Design review of a nanobody against a bacterial Rieske domain-containing protein

The starting design was a 119-residue nanobody (VHH), modelled with all three CDRs against an acidic patch on a bacterial Rieske domain-containing protein. Every structure and every shift in binding described here was computed, not measured.

Target sequence: MTDQIRWVEAATLDELWQGEILDVELEGEPVLLVHLLDGAIRAYQGICPHQEVLLADGKWDEETNVLLCGGHHWEFDLTSGSGINPSGCRLYRYPVRTDGAAVRVGLPQDGERHYNRCPGT

Starting nanobody: EVQLVESGGGVVQPGGSLRLSCAASGSSFSLLNMYWYRQAAGIERELIATITSSGVAYYVDSVKGRFTISRDNSENTMYLQMNSLRAEDTGLYYCAARARRGRDREPYWGQGTLVTVSS

The two are predicted to dock like this:
Amino acid sequence: MTDQIRWVEAATLDELWQGEILDVELEGEPVLLVHLLDGAIRAYQGICPHQEVLLADGKWDEETNVLLCGGHHWEFDLTSGSGINPSGCRLYRYPVRTDGAAVRVGLPQDGERHYNRCPGT
Amino acid sequence: EVQLVESGGGVVQPGGSLRLSCAASGSSFSLLNMYWYRQAAGIERELIATITSSGVAYYVDSVKGRFTISRDNSENTMYLQMNSLRAEDTGLYYCAARARRGRDREPYWGQGTLVTVSS
């Protein structure tokens, strides 16, 4: 049992205020960061699973936390990463923690690339 | 560029009300998240309320139910209605603004307006 998480600084809290969204690249991987209005910070793999567009360019409804991706307006719940329309999709969620002012994202060290996925795609 | 100017501060008695305004100059007001911060003497500046570019509001617990944040995009102005004021609300009140997304975004800050709650 040697699956390890490598924690990397993805942003500072000064770079990601509540109500803000940020795209970052961590060791070659696009990552979506969201600071939800309730104070939670989420990190997801950053590419819409239907179209190769950045999720960070989508439309975020802060009241419902639904993100519309820019391609075919697929809907995702930013709280959980679950697909809403279509309901079978799921965003890959990275662990997140704050260390002082640093927002750190846990990158898996299992040698595999982790993607946002839909069944049958 | 955006410039922010606060107004509406003053001296009030406990239980009183004030309405602060934050006037923005520039062409991008409707795209900005807007924030109110306050700073009491000897204390770090603290966020007290947020209103997003789409009009969704957030409040810290110490002001929830007493303060109301709002915005009027046609006047490029954000407001803070402060009711049931207490002595601990005394401080310098700042508005701040920033676009919700993008890299290398500098925040915009006003110069502050003073609120004093005293008998």

Numbering runs sequentially along each chain and follows no antibody scheme. The binder's Tyr35, Ala96, Arg98, Pro107 and Trp109 gathered around target Trp17, while Asn33 and Tyr35 of CDR1 hydrogen-bonded to the target backbone at Gly19 and Gln18, respectively. CDR2 lay across target Gln18, Leu37, Glu62 and Glu63. An arginine-rich CDR3 formed salt bridges with target Glu20, Asp23 and Glu62. This design was the first reference, meaning the best design so far, on which a variant was built and against which it was compared.

The first variant was V56A+Y58S, in CDR2. Val56 had rested against target Leu37, Glu62 and Glu63, and Tyr58 against target Gln18 and Leu37. Were the binder to take on both swaps, the predicted result would be an improvement in binding, and the variant became the reference. Ala56 touched only target Glu63. Ser58 stayed against target Leu37 and hydrogen-bonded to target Gln18, which also gained a bond from binder Thr50. Smaller side chains may have let polar groups settle around that glutamine, though neither swap was tested alone.

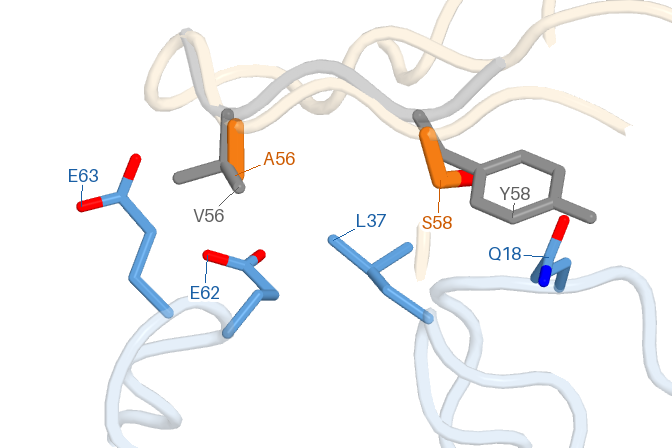
V56A+Y58S beside target Gln18, Leu37, Glu62 and Glu63, with old side chains gray, new ones orange and target residues blue. Throughout, dashed lines are the polar contacts of just the one model drawn; some don't hold up in repeat predictions, and the text doesn't count them.

S58W+A96W replaced the serine bonded to target Gln18 and the CDR3 alanine lying against target Trp17. With these swaps made, predicted binding went down sharply. The variant could not be placed reliably on the target, so its contacts were unknown. Crowding by either large indole ring was a plausible cause.

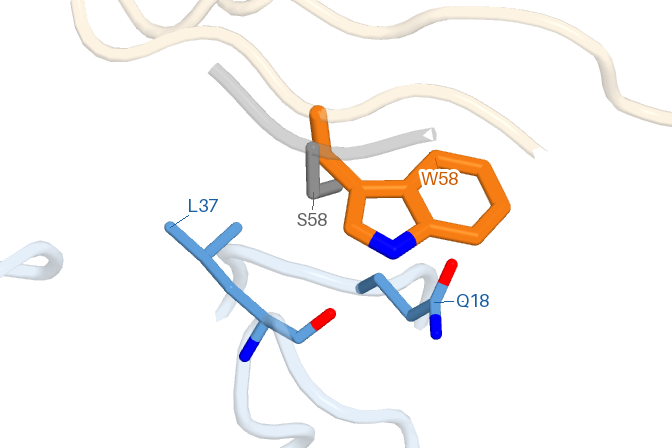
S58W with target Gln18 and Leu37.

Y35M+T50Q changed CDR1 and CDR2 together. Tyr35 had touched target Trp17 and bonded to the backbone of target Gln18, a residue that Thr50 also hydrogen-bonded. Set against the reference, the variant's computed binding was judged far worse. No dependable arrangement of the complex emerged. Methionine lacks the tyrosine ring and hydroxyl, and glutamine is longer than threonine, so either could have disturbed the fit there.

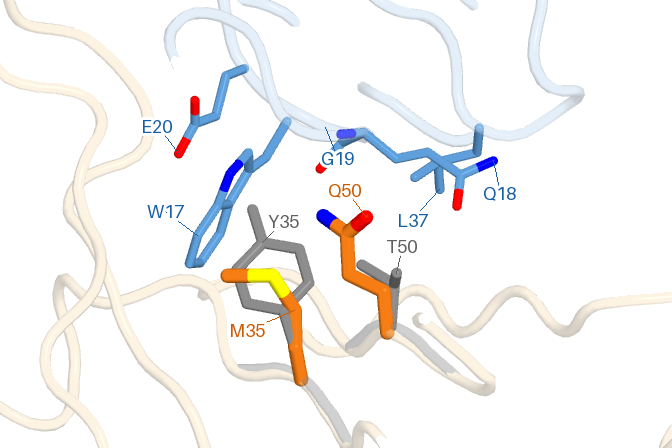
Y35M+T50Q laid onto the reference pose, near target Trp17, Gln18 and Leu37.

N33S+T52W+R100N spanned all three CDRs. Asn33 had bonded to the backbone of target Gly19, and Thr52 had sat against target Leu37 and Glu62. Arg100 had bonded to the target backbone at Ile21 and Trp60 and formed a salt bridge with target Glu62. Were the binder to adopt this set, a large loss of binding would be expected. Ser33 only grazed target Glu62, while Asn100 hydrogen-bonded to it and kept the backbone bond to target Ile21. Trp52 bonded to the backbone of target Gln18, but the binder's Tyr35, Leu47 and Thr50 all lost their contacts with that residue. The bulky ring may have displaced them, although the swaps could not be separated.

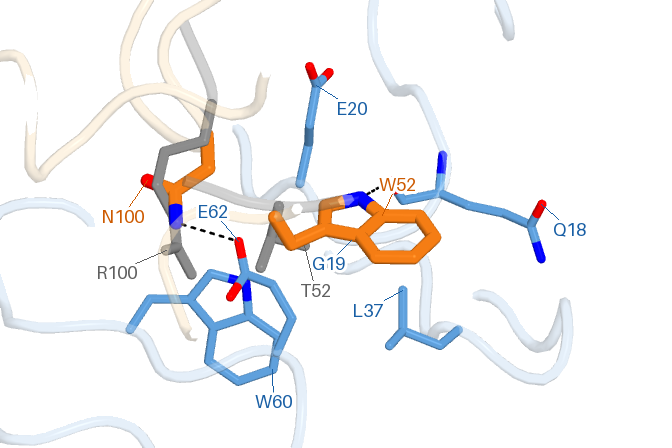
T52W and R100N among target Gln18, Leu37, Trp60 and Glu62.

T52S+A99R+R100G altered Thr52 and Arg100, both in contact with target Glu62, along with Ala99, which had only brushed target Glu20. When these swaps were made, modelled binding fell steeply. The binder's position was too uncertain to read contacts from. Glycine may have loosened CDR3, or the threonine methyl group may have been missed beside target Leu37.

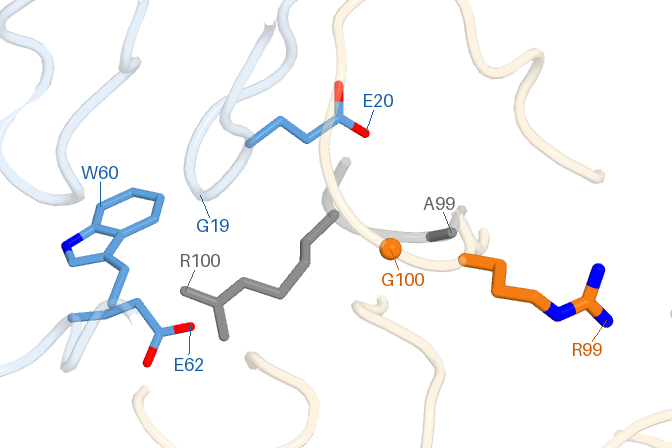
A99R and R100G laid onto the reference pose, with target Gly19, Glu20, Trp60 and Glu62.

R98W was a single swap in CDR3. Arg98 had lain against target Trp17, bonded to the backbone of target Asp14 and formed a salt bridge with target Glu20. Compared with the reference, predicted binding was judged far worse, and no trustworthy placement was found. Here the loss belonged to one position. Tryptophan offers a broad surface but lacks arginine's charge and flexible reach, which this acidic site probably needed.

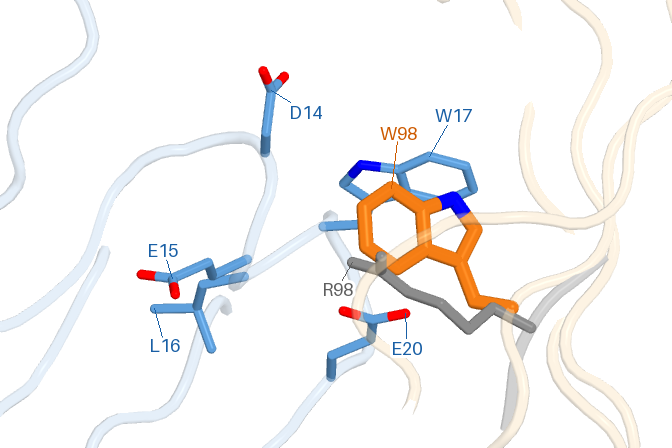
R98W laid onto the reference pose, near target Asp14, Trp17 and Glu20.

T52K+R98H put lysine where threonine had met target Leu37 and Glu62, and histidine where arginine had linked target Asp14, Trp17 and Glu20. Were the binder to carry both, the computed result would be a large loss of binding. The complex could not be modelled with confidence. Histidine, short and mostly neutral, was probably a poor substitute for arginine, though the lysine may have contributed.

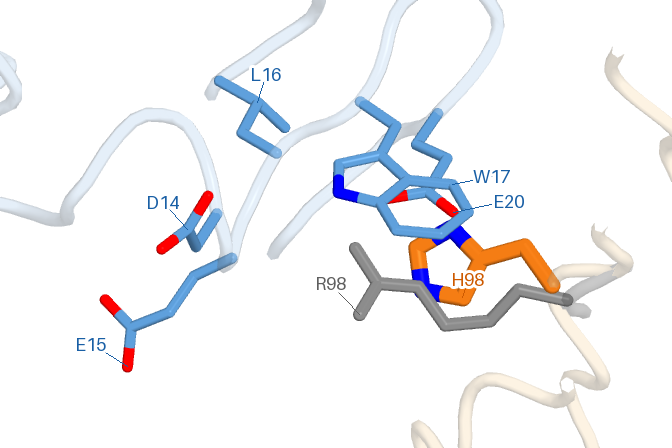
R98H laid onto the reference pose, beside target Asp14, Trp17 and Glu20.

R98Y+R103H replaced two CDR3 arginines. In the reference, Arg98 paired with target Glu20 and Arg103 with target Glu15. With both swapped, predicted binding dropped far, and the binder found no reliable seat. Removing positive charge opposite an acidic surface was a likely cause, and the change at binder position 98 may have been enough by itself.

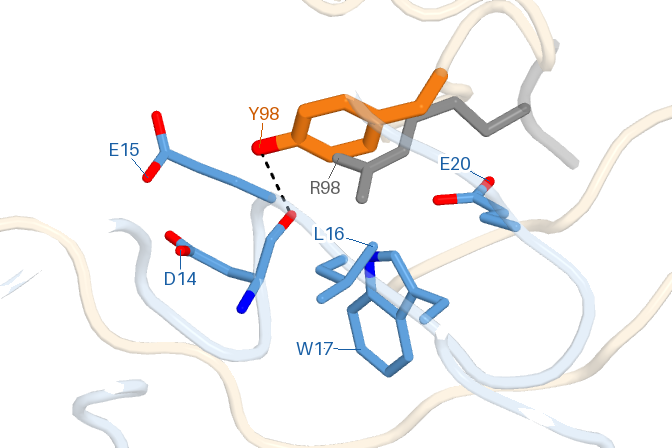
R98Y with target Asp14, Glu15, Trp17 and Glu20.

S58G+A99R removed the serine side chain that met target Gln18 and Leu37, and lengthened the alanine at the edge of target Glu20. The variant was weighed against the reference, and its modelled binding was much worse. Its placement was uncertain, leaving no contacts to explain the result. Loss of the serine hydroxyl, with added flexibility in CDR2, was one possibility.

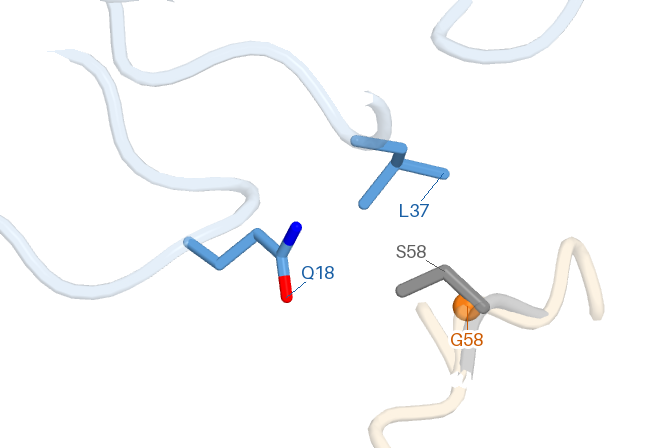
S58G laid onto the reference pose, with target Gln18 and Leu37.

A96V+R100I+P107A lay entirely in CDR3. Ala96 and Pro107 had flanked target Trp17, and Arg100 had engaged target Ile21, Trp60 and Glu62. Were the binder to take on all three, essentially no change in binding would be expected, so the reference stayed. Val96 and Ala107 still touched target Trp17, but Ile100 held no lasting contact. Binder Thr50, Arg101 and Trp109 also lost contacts with target Gln18, Ile21 and Trp17, respectively. These losses did not explain a level outcome, but they suggested that the Arg100 salt bridge was dispensable.

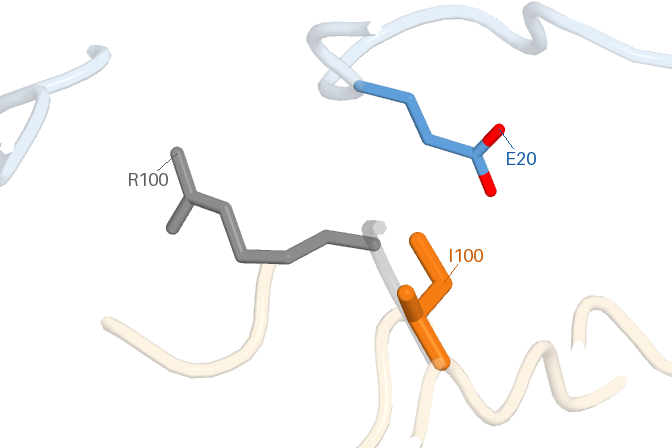
R100I near target Glu20, with the earlier binder laid onto the variant's pose.

A56M+A99R+R100P changed the alanine touching target Glu63, the alanine skimming target Glu20 and the arginine paired with target Glu62. With these swaps in place, predicted binding went up, and all three were carried into the new reference. Met56 reached both target Glu62 and Glu63, while Arg99 made only glancing contact with target Glu20. Pro100 rested against that glutamate and preserved the backbone-to-backbone bond with target Ile21. Proline may have stiffened CDR3 in a suitable shape, and methionine may have added useful surface, but no swap could be credited alone.

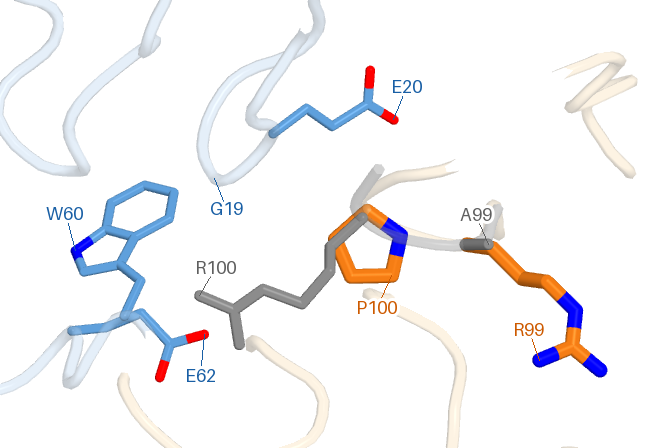
A99R and R100P with target Gly19, Glu20, Trp60 and Glu62.

T52S+M56R+P100G came next. Thr52 had touched target Leu37 and Glu62, Met56 target Glu62 and Glu63, and Pro100 target Glu20 and Ile21. Against the updated reference, computed binding was judged far worse, with no credible bound arrangement. Ser52 and Gly100 had now appeared together in two large losses, which fitted a looser CDR3 or poorer CDR2 packing without distinguishing them. The effect of Arg56 remained unknown.

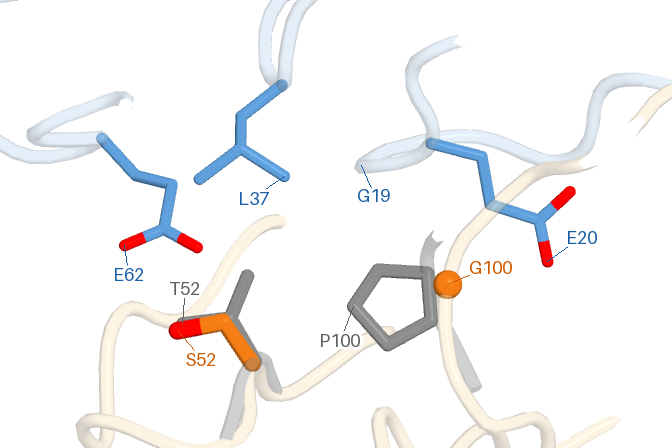
T52S and P100G laid onto the reference pose, with target Gly19, Glu20, Leu37 and Glu62.

T52E+R98M exchanged the threonine beside target Leu37 and Glu62 and the arginine spanning target Asp14, Trp17 and Glu20. Were the binder to accept this pair, the predicted result would be a severe loss of binding. No contacts could be assigned with confidence. Methionine keeps much of arginine's length but cannot form its salt bridge, and the new glutamate may have been repelled by target Glu62.

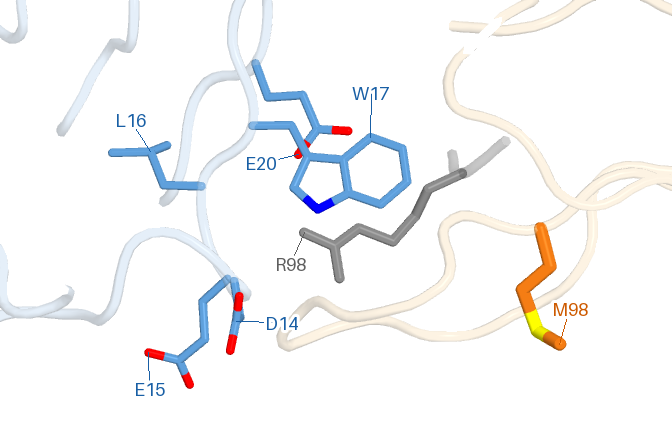
R98M with target Asp14, Trp17 and Glu20.

A57T changed a CDR2 residue that had no persistent contact with the target. When this swap was made, modelled binding stayed about where it was, and the reference kept its alanine. Thr57 did not engage the target either, which probably explained the lack of effect.

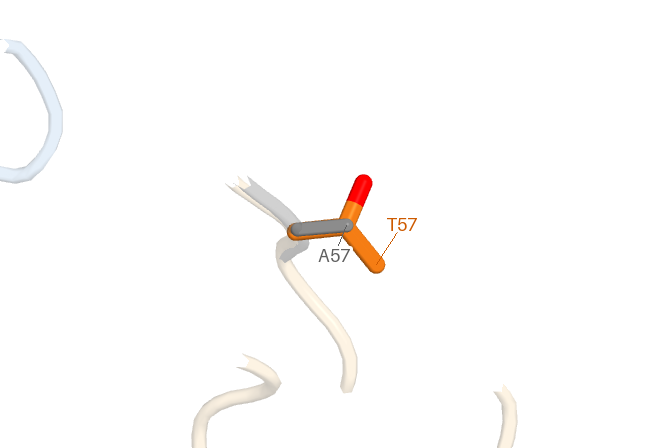
A57T, with no target residue close enough to be drawn.

M56N replaced the CDR2 methionine lying along target Glu62 and Glu63. Assessed against the reference, its predicted binding was judged better, and it became the reference. Asn56 hydrogen-bonded to target Glu62, while binder Ser54 gave up its own bond to that residue. The gain belonged to this swap alone. A short amide probably suited the acidic loop better than a nonpolar chain did, although exchanging one hydrogen bond for another did not fully account for it.

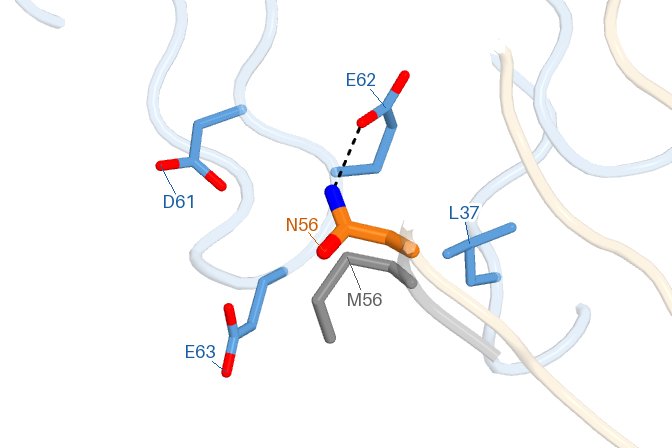
M56N with target Leu37, Asp61, Glu62 and Glu63.

R101H+P107Q returned to CDR3. Arg101 had leaned on target Ile21 and bonded to the backbone of the target's Ala56 and Gly58, and Pro107 had touched target Trp17. Were the binder to take on these swaps, a large loss of binding would be expected. His101 still met target Ile21 but lacked the backbone bonds, and Gln107 made no stable contact. Binder Asn33 and Tyr35 traded their backbone partners for target Glu20, and binder Leu47 moved from target Gln18 to Trp17. The interface appeared to have shifted, and either swap could have caused that.

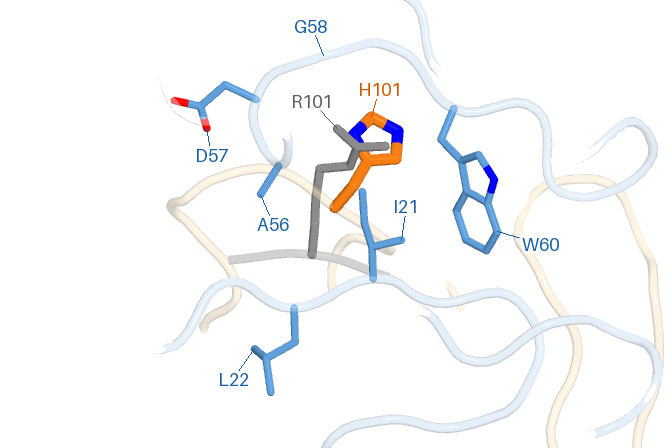
R101H with target Ile21, Ala56, Gly58 and Trp60.

The best design overall was the reference established by M56N. It differed from the start by V56N+Y58S+A99R+R100P, its predicted binding was far better, and its interface was modelled with confidence.

Final nanobody: EVQLVESGGGVVQPGGSLRLSCAASGSSFSLLNMYWYRQAAGIERELIATITSSGNASYVDSVKGRFTISRDNSENTMYLQMNSLRAEDTGLYYCAARRPRGRDREPYWGQGTLVTVSS

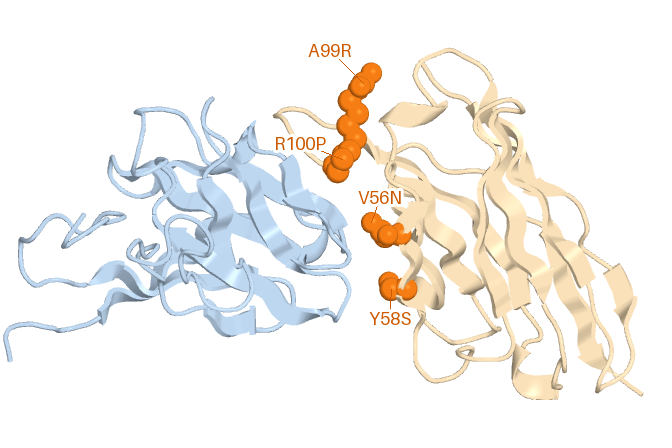
The whole final complex, with the target pale blue, the binder pale orange and side chains that differ from the start as orange spheres.

Taken together, the predictions favored a binder that enclosed target Trp17 with Tyr35, Arg98, Trp109 and compact nonpolar residues at positions 96 and 107. Arginine at binder position 98 was the best-supported requirement, since every variant that replaced it fared far worse, including a single swap. The favored design also held the target backbone through Asn33, Tyr35, Pro100, Arg101 and Arg105, with Arg98 and Arg105 pairing with target Glu20. Positive charge was not needed everywhere: binder position 100 did well with proline, and Arg99 had no clear role at the interface.

In CDR2, the predictions favored small polar side chains, with Thr50 and Ser58 bonding to target Gln18 and Thr52 and Asn56 to target Glu62, while binder position 57 accepted alanine or threonine. They disfavored tryptophans at binder positions 58 and 96, glycine at 58 or 100, glutamine at 107, and the tested replacements of Asn33, Tyr35, Thr50, Thr52 and Arg101. Those cautions all came from combined swaps, so each was less certain than the case for keeping Arg98.